# Mutating a nanobody against a DUF6915 family protein

The target is a DUF6915 family protein from Alphaproteobacteria: MAHCYYHAVSSARKWGGDPVEYQHLHDWFDESKMLLADFRHRALRHHAEGIWKLQQNFGTTLLLSTGRIVPVRLIGEQHVLEDLGRIPSFADWALRIQPERWMAPPSRIREVEVA

The starting nanobody, numbered sequentially rather than by an antibody scheme, is: QVQLVETGGGSVQAGDSLTLSCAASERISSFYLMGWYRQVPGKEREPVAALHVKYDHANYADSVEGRFTISRDNAKNTMYLRMSSLKPEDTAVYYCAAKKRGRGDGPEEYWGQGTQVTVSS

This is the structural model for those sequences.
């Protein structure tokens, strides 16, 4: 809540309106904290594809109480930039994970011989 | 499927109060945004009030700020719009609306059928 409010205040400074009008968008990015309690939880949503998924959840535009229309993509970019200083791709995150044997279908011969 | 049903519309005199109800077919907590819109024949539907559900925070159009109040009763799955100091220019069909997060196709939007409010001078 406090972390997401920081981003929401920053959004309101950029585009106007009340910070609460942005807060559901920023909260969405951090929902993955339930899966992993350190900064690596951001691998799930803090990337270009996550910004695309934000729009799939909430639409491409936000209509503020002021009548202004703000692209949700810009709000998503703001969140990721504020947390990471860059907008990585999902691949940028995923390529740091070393491939493991269990990630592929088992080979009958290989499973028997590997000890 | 989500259904929204507005009630409470009617004819009143200028200065009177009226409360609209929006009964939802499911819990209010399933929506991230609920709100009221109004439409005068020949004009675009305009926002009146919005409730940011998780944060229990409301925003209002300038024309109704200070006169209208949005509220809810979670046990009844019902949102309310209390309208006071009504003016003839508040005459319109009032709609409630609700939004859910999408599952990949954008947000899910739901609308009621509308209820008429008529304010006579």
């Amino acid at each position: 809540m406090a972390h997401c409010y920081y981003h929401a205040v920053s959004s309101a400074r950029k585009w106007g309106g009340d910070p609460v009008e942005y807060q559901h968008l920023h909260d969405w990015f951090d929902e993955s904290k339930m899966l992993l309690a350190d900064f690596r939880h951001r691998a799930l949503r803090h990337h270009a594809e996550g910004i695309w998924k934000l729009q799939q959840n909430f639409g491409t535009t936000l209509l503020l109480s002021t009548g202004r229309i703000v692209p949700v993509r810009l709000i998503g970019e703001q969140h990721v930039l504020e947390d990471l200083g860059r907008i990585p791709s999902f691949a940028d995150w995923a390529l740091r994970i070393q491939p493991e044997r269990w990630m592929a279908p088992p080979s009958r011969i290989r499973e028997v011989e590997v000890a | 499927q989500v259904q929204l049903v507005e009630t409470g519309g009617g004819s009143v005199q200028a200065g009177d109060s009226l409360t609209l109800s929006c009964a939802a077919s499911e819990r209010i907590s399933s929506f991230y945004l609920m709100g009221w819109y109004r439409q005068v024949p020949g004009k675009e539907r305009e926002p009146v009030a919005a409730l940011h559900v998780k944060y229990d925070h409301a925003n209002y159009a300038d024309s109704v700020e200070g006169r209208f109040t949005i509220s809810r009763d979670n046990a009844k799955n019902t949102m309310y719009l209390r309208m006071s100091s009504l003016k003839p220019e508040d005459t319109a069909v009032y709609y409630c609306a609700a939004k859910k997060r999408g599952r990949g196709d954008g947000p899910e939007e739901y609308w009621g059928q509308g209820t008429q409010v008529t304010v006579s001078s």

All structures and binding outcomes described here are computed predictions, not measurements.

## Y32Q and G106L

In the starting design, our first reference, CDR1 residue Y32 packs against target H24 and F58, while CDR3 residue G106 hydrogen-bonds backbone to backbone with target Q56. With Y32Q and G106L, the nanobody is predicted to bind much more weakly. No reliable pose emerges. Losing the aromatic ring or crowding the glycine's site could each be responsible.

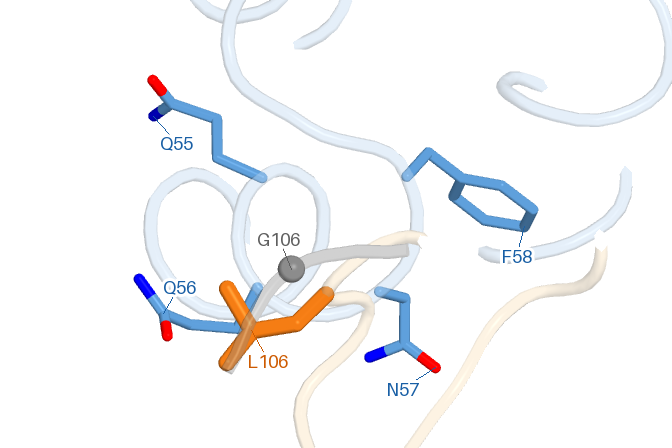
G106L laid onto the reference pose near target Q55, Q56, N57 and F58, with the old side chain gray, the new one orange and target residues blue. Each close-up shows one of several predicted models, with close polar atoms joined by dashes; only those that persist from model to model count as bonds in the text.

## R103S

R103, in CDR3, has no persistent contact with the target. The serine variant is predicted to bind more tightly and becomes the reference. S103 only grazes target Q56, so contacts do not explain the gain. Shedding a long, charged side chain that had no partner may help.

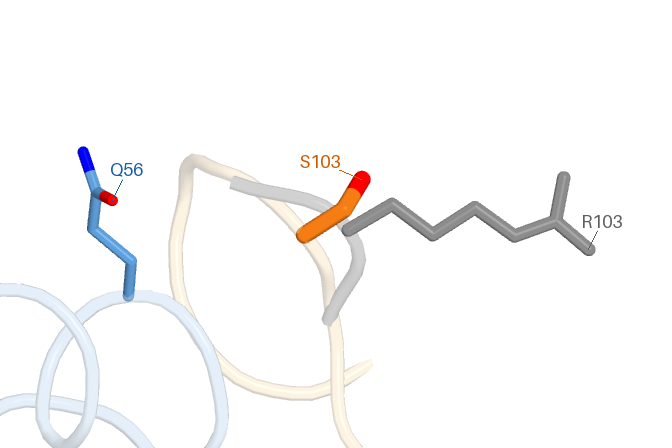
R103S beside target Q56.

## D105E and P107L

Further along CDR3, D105 brushes target Q56 and P107 rests on target F58. Changing them to glutamate and leucine gives a variant predicted to bind far more weakly, with no dependable pose. Leucine is hydrophobic but lacks proline's backbone constraint, which may matter here, though the longer acid could also contribute.

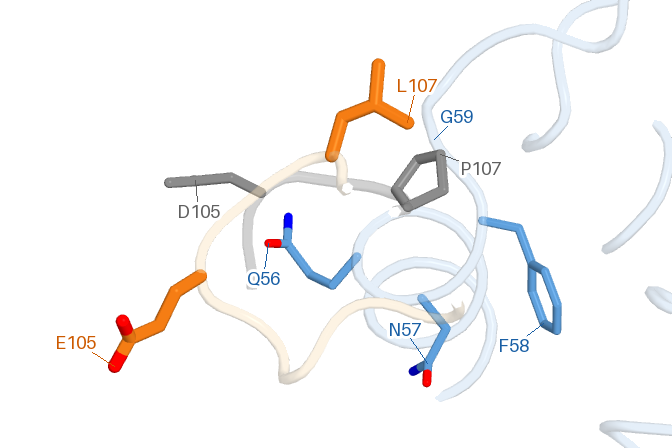
P107L and D105E near target Q56, N57, F58 and G59.

## G104S

G104, also in CDR3, makes only glancing contact with target Q56. With serine here, predicted binding is about the same, and the reference stays. The backbone of S104 hydrogen-bonds to target Q56, that of S103 to target K53, and binder R101 to target N57. These bonds bring no net benefit, perhaps because they only replace bonds to water.

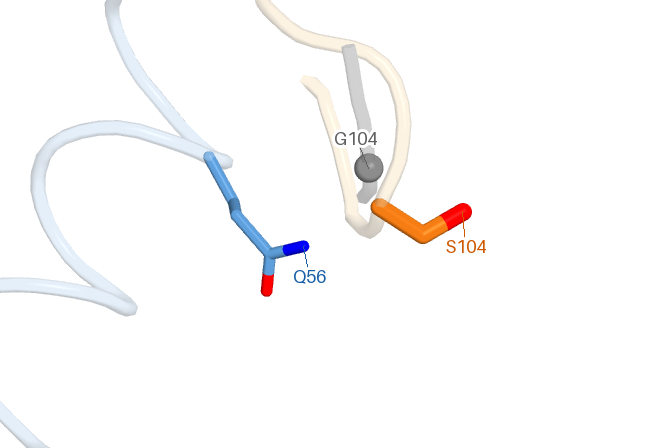
G104S beside target Q56.

## G102Q

The backbone of CDR3 residue G102 hydrogen-bonds to the backbone of target N57. Glutamine in its place is predicted to bind much more weakly. The complex has no convincing pose, which suggests that this close approach of the two chains depends on glycine's small size or flexibility.

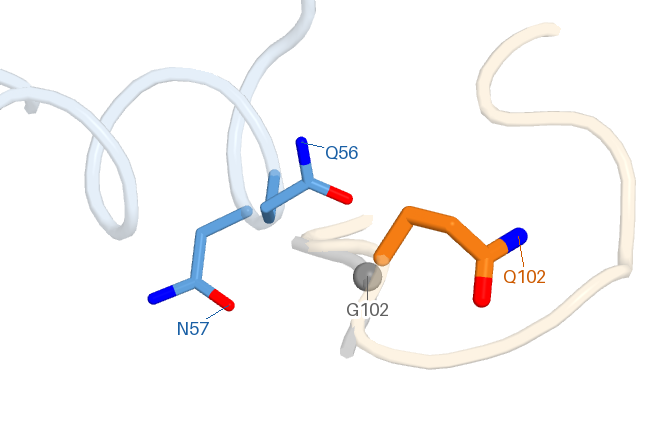
G102Q near target Q56 and N57.

## G102S

Serine is a smaller replacement for the same glycine, the backbone partner of target N57. This variant is also predicted to bind far more weakly. Yet S102 keeps the backbone bond and adds a hydrogen bond to the backbone of target Q56. The contacts do not account for the loss; the loop may need a conformation that glycine adopts most easily.

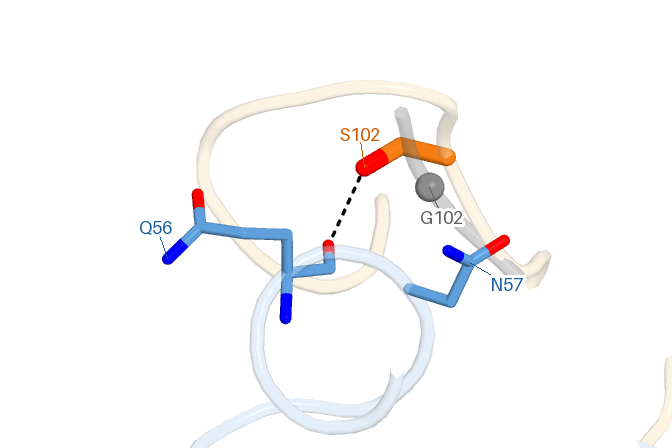
G102S near target Q56 and N57.

## K100R

K100, in CDR3, lies just within reach of target N57. Arginine leaves predicted binding essentially unchanged and is not carried forward. R100 finds no lasting partner on the target, consistent with a peripheral position where either basic residue serves.

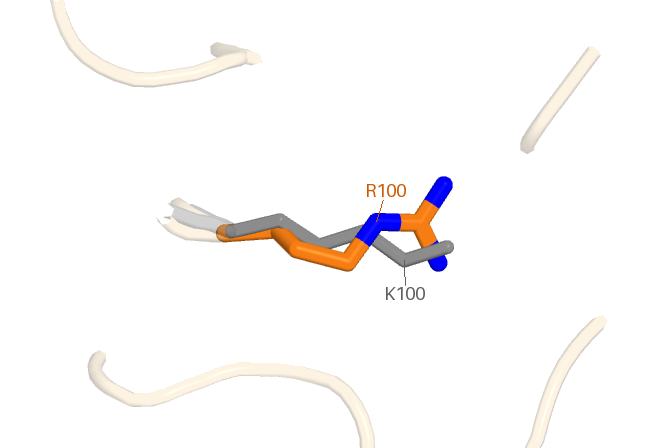
K100R, with no target residue close enough to be drawn.

## Y32F and N59T

Y32 packs on target H24 and F58, and CDR2 residue N59 lies against target E21 and S65. The variant combining Y32F and N59T is predicted to bind more tightly, so it becomes the reference, retaining S103.

F32 keeps the ring's contacts, while T59 packs on target D18 and E21. Binder Y55 gains a hydrogen bond to the backbone of target H24, and binder R101 one to target N57, while binder H57 loses its bond to target D18. This comparison alone cannot say which mutation helps.

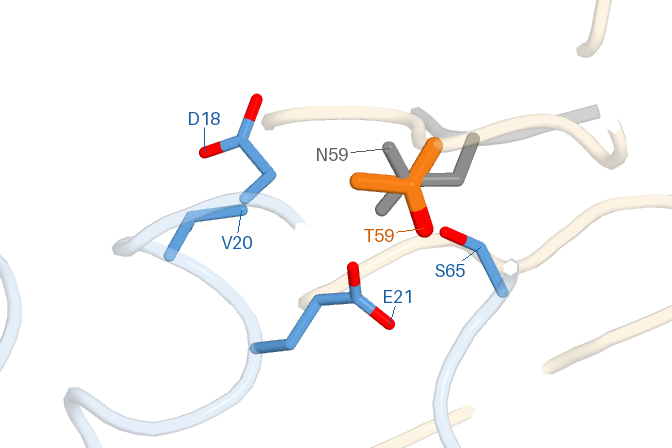
N59T among target D18, V20, E21 and S65.

## G102Q alongside F32 and T59

In the new reference, G102 still pairs with the backbone of target N57. Glutamine is again predicted to bind much more weakly. This time there is a pose, in which Q102 merely skims target Q56 and N57 and the backbone bond is gone. The side chain may be holding the loop away.

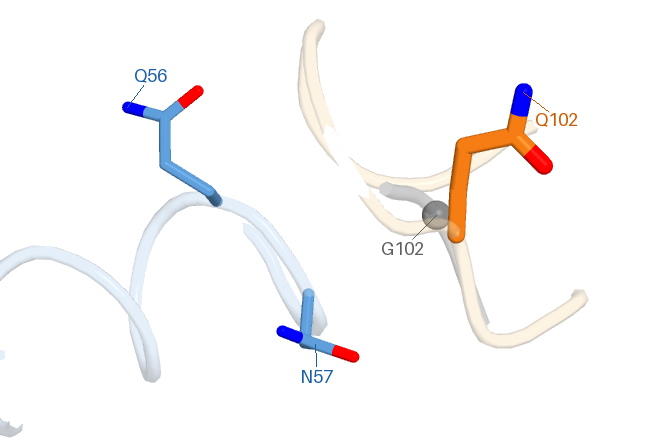
G102Q in the F32 and T59 background, near target Q56 and N57.

## G102T

Here a branched threonine replaces the glycine that bonds to target N57. The variant is predicted to bind more weakly, though the drop is less severe than with glutamine. Like serine, T102 preserves the backbone bond and adds a hydrogen bond to the backbone of target Q56. Again, a cost in loop conformation could outweigh the added bond.

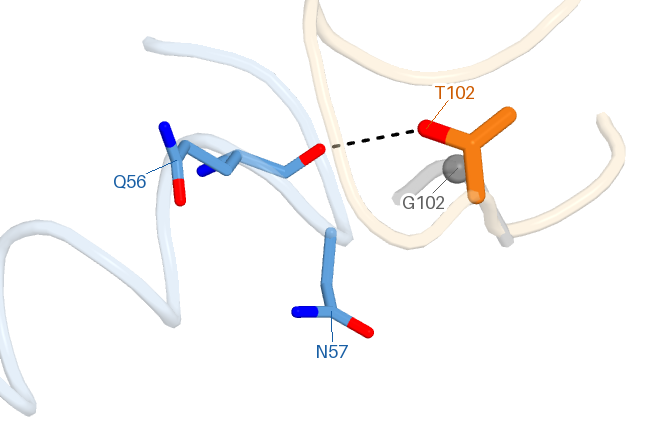
G102T near target Q56 and N57.

## R101S and P107G

R101 forms a salt bridge with target E31, hydrogen-bonds to target N57 and packs on target F58, despite the like charge of target R45 nearby. P107 lies on target F58 and G59. With R101S and P107G, the nanobody is predicted to bind far more weakly.

Neither new residue holds a steady contact, and the salt bridge from CDR2 residue K54 to target D27 disappears too. Stripping both side chains probably loosens the wider interface, but their shares cannot be separated.

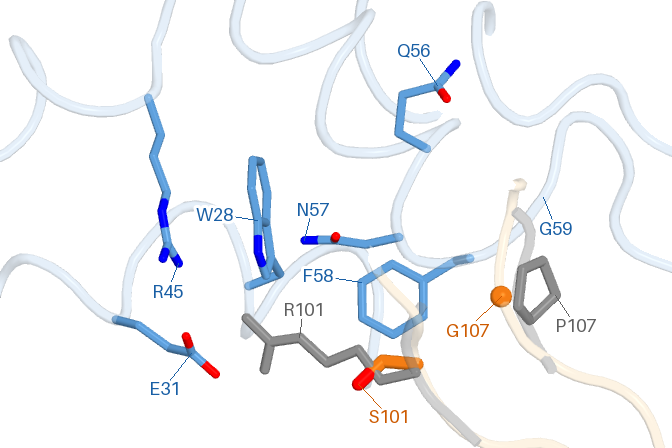
R101S and P107G near target W28, E31, R45, N57, F58 and G59.

## F32H and P107L

F32 contacts target H24 and F58, and P107 contacts target F58 and G59. Histidine and leucine at these positions yield a variant predicted to bind much more weakly, and its placement on the target is uncertain. Both mutations alter the packing around target F58, one with a more polar ring and one with a more mobile side chain, so either could be the cause.

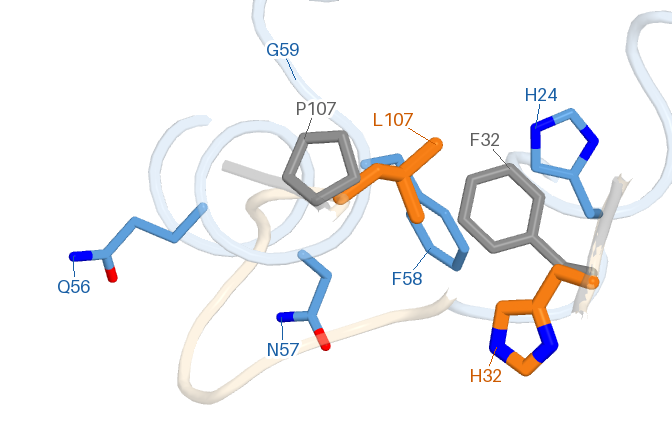
P107L and F32H laid onto the reference pose near target H24, N57, F58 and G59.

## G102R

G102R puts a long, basic side chain on the backbone partner of target N57. It is predicted to bind more weakly. R102 keeps the backbone bond and packs on target N57, and framework residue P47 gains contact with target G67. Since arginine costs less than serine did in the earlier background, bulk alone is a poor explanation, and glycine's backbone freedom seems a better one.

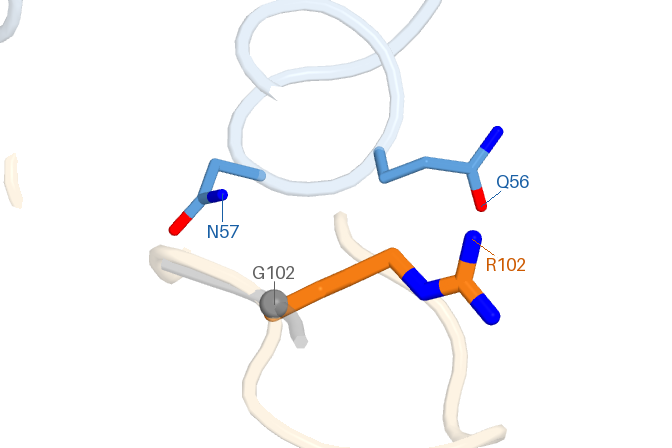
G102R near target Q56 and N57.

## F32P

The ring of F32 sits against target H24 and F58. Proline here is predicted to bind far more weakly, leaving no trustworthy pose. It removes the aromatic surface and constrains the CDR1 backbone, and either effect could unseat the nanobody.

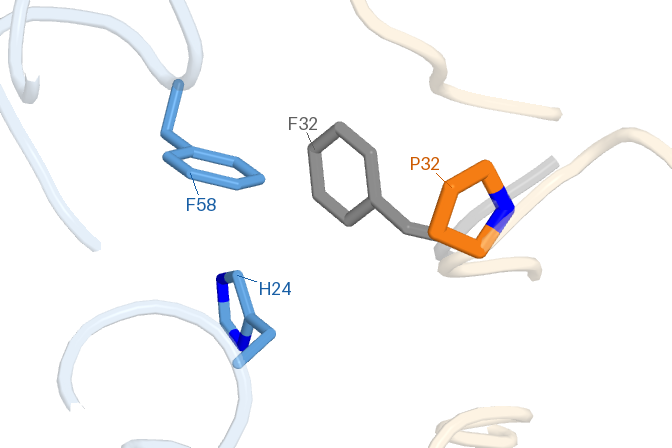
F32P laid onto the reference pose near target H24 and F58.

## T59S and G102S

T59 packs on target D18 and E21, while G102 bonds to the backbone of target N57. With serine at both, the variant is predicted to bind much more weakly. S59 touches only target E21, S102 keeps its backbone bond, and binder H57 regains its hydrogen bond to target D18. G102S was very costly by itself earlier, so this says little about the threonine's methyl group.

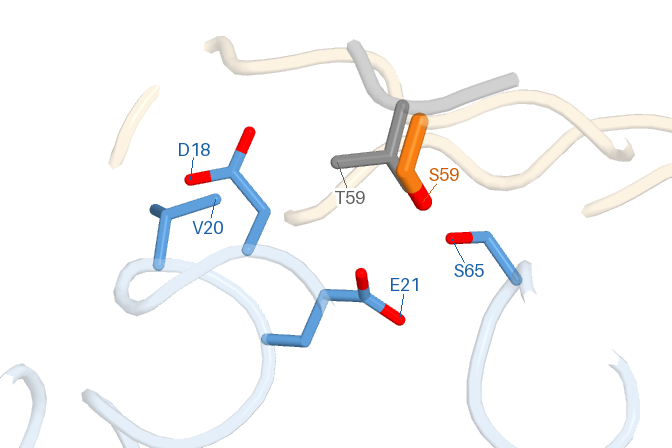
T59S among target D18, V20, E21 and S65.

## F32Y

F32Y restores the hydroxyl on the ring that packs against target H24 and F58. The variant is predicted to bind more tightly and becomes the reference. Y32 has the same partners, and binder P107 loses its contact with target G59, so the contacts offer no clear reason.

This design differs from the R103S variant only by N59T, which therefore earns the credit for the earlier paired gain. Threonine's compact, branched side chain may fit better against target D18 and E21.

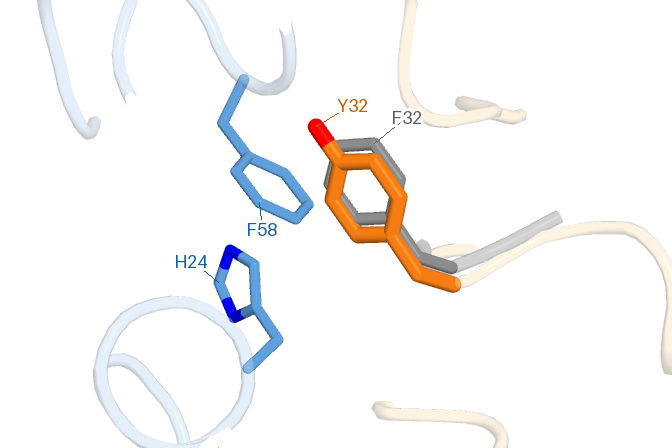
F32Y against target H24 and F58.

## Y32L and G104D

Y32 rests on target H24 and F58, and G104 grazes target Q56. Together, Y32L and G104D are predicted to bind far more weakly, so the reference stands.

L32 keeps both partners and D104 forms a salt bridge with target K53. Binder K99 gains a hydrogen bond to the backbone of target F58 and binder P107 regains target G59, while binder R101 stops packing on target N57. Leucine may be a poor substitute for a flat ring, or aspartate may disturb CDR3; neither is tested alone.

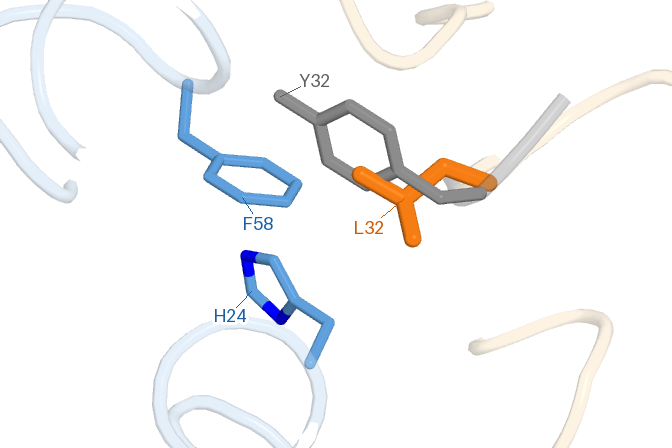
Y32L against target H24 and F58.

## The final design

The best design carries N59T and R103S. It has a confidently modelled interface and is predicted to bind much more tightly than the starting nanobody.

Its sequence is: QVQLVETGGGSVQAGDSLTLSCAASERISSFYLMGWYRQVPGKEREPVAALHVKYDHATYADSVEGRFTISRDNAKNTMYLRMSSLKPEDTAVYYCAAKKRGSGDGPEEYWGQGTQVTVSS

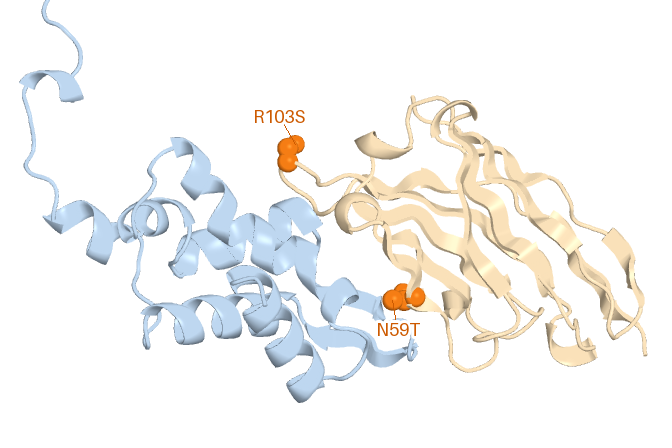
The final complex, with the target pale blue, the binder pale orange and the side chains that differ from the start as orange spheres.

## What this target wants from a binder

The predictions favor an aromatic ring at binder position 32 against target H24 and F58, with tyrosine ahead of phenylalanine. In CDR2 they favor threonine at 59, beside target D18 and E21. The rest of that loop's interface is never varied: H52 and H57 pack on target V20, Y55 lies along the target helix and hydrogen-bonds to H24 and D27, and K54 pairs with target D27.

In CDR3, the predictions favor glycine at 102, bonded to the backbone of target N57, and serine over arginine at 103. They also support keeping R101 for target E31 and N57, G106 for the backbone of target Q56, and P107 for target F58, although these are changed only in paired mutations. Position 100 tolerates arginine, and 104 tolerates serine.

What the predictions disfavor is replacing G102, giving up the tyrosine or phenylalanine ring at 32, and disturbing the packing around target F58. Extra hydrogen bonds or salt bridges are no guarantee, since several variants gain them without any improvement in predicted binding.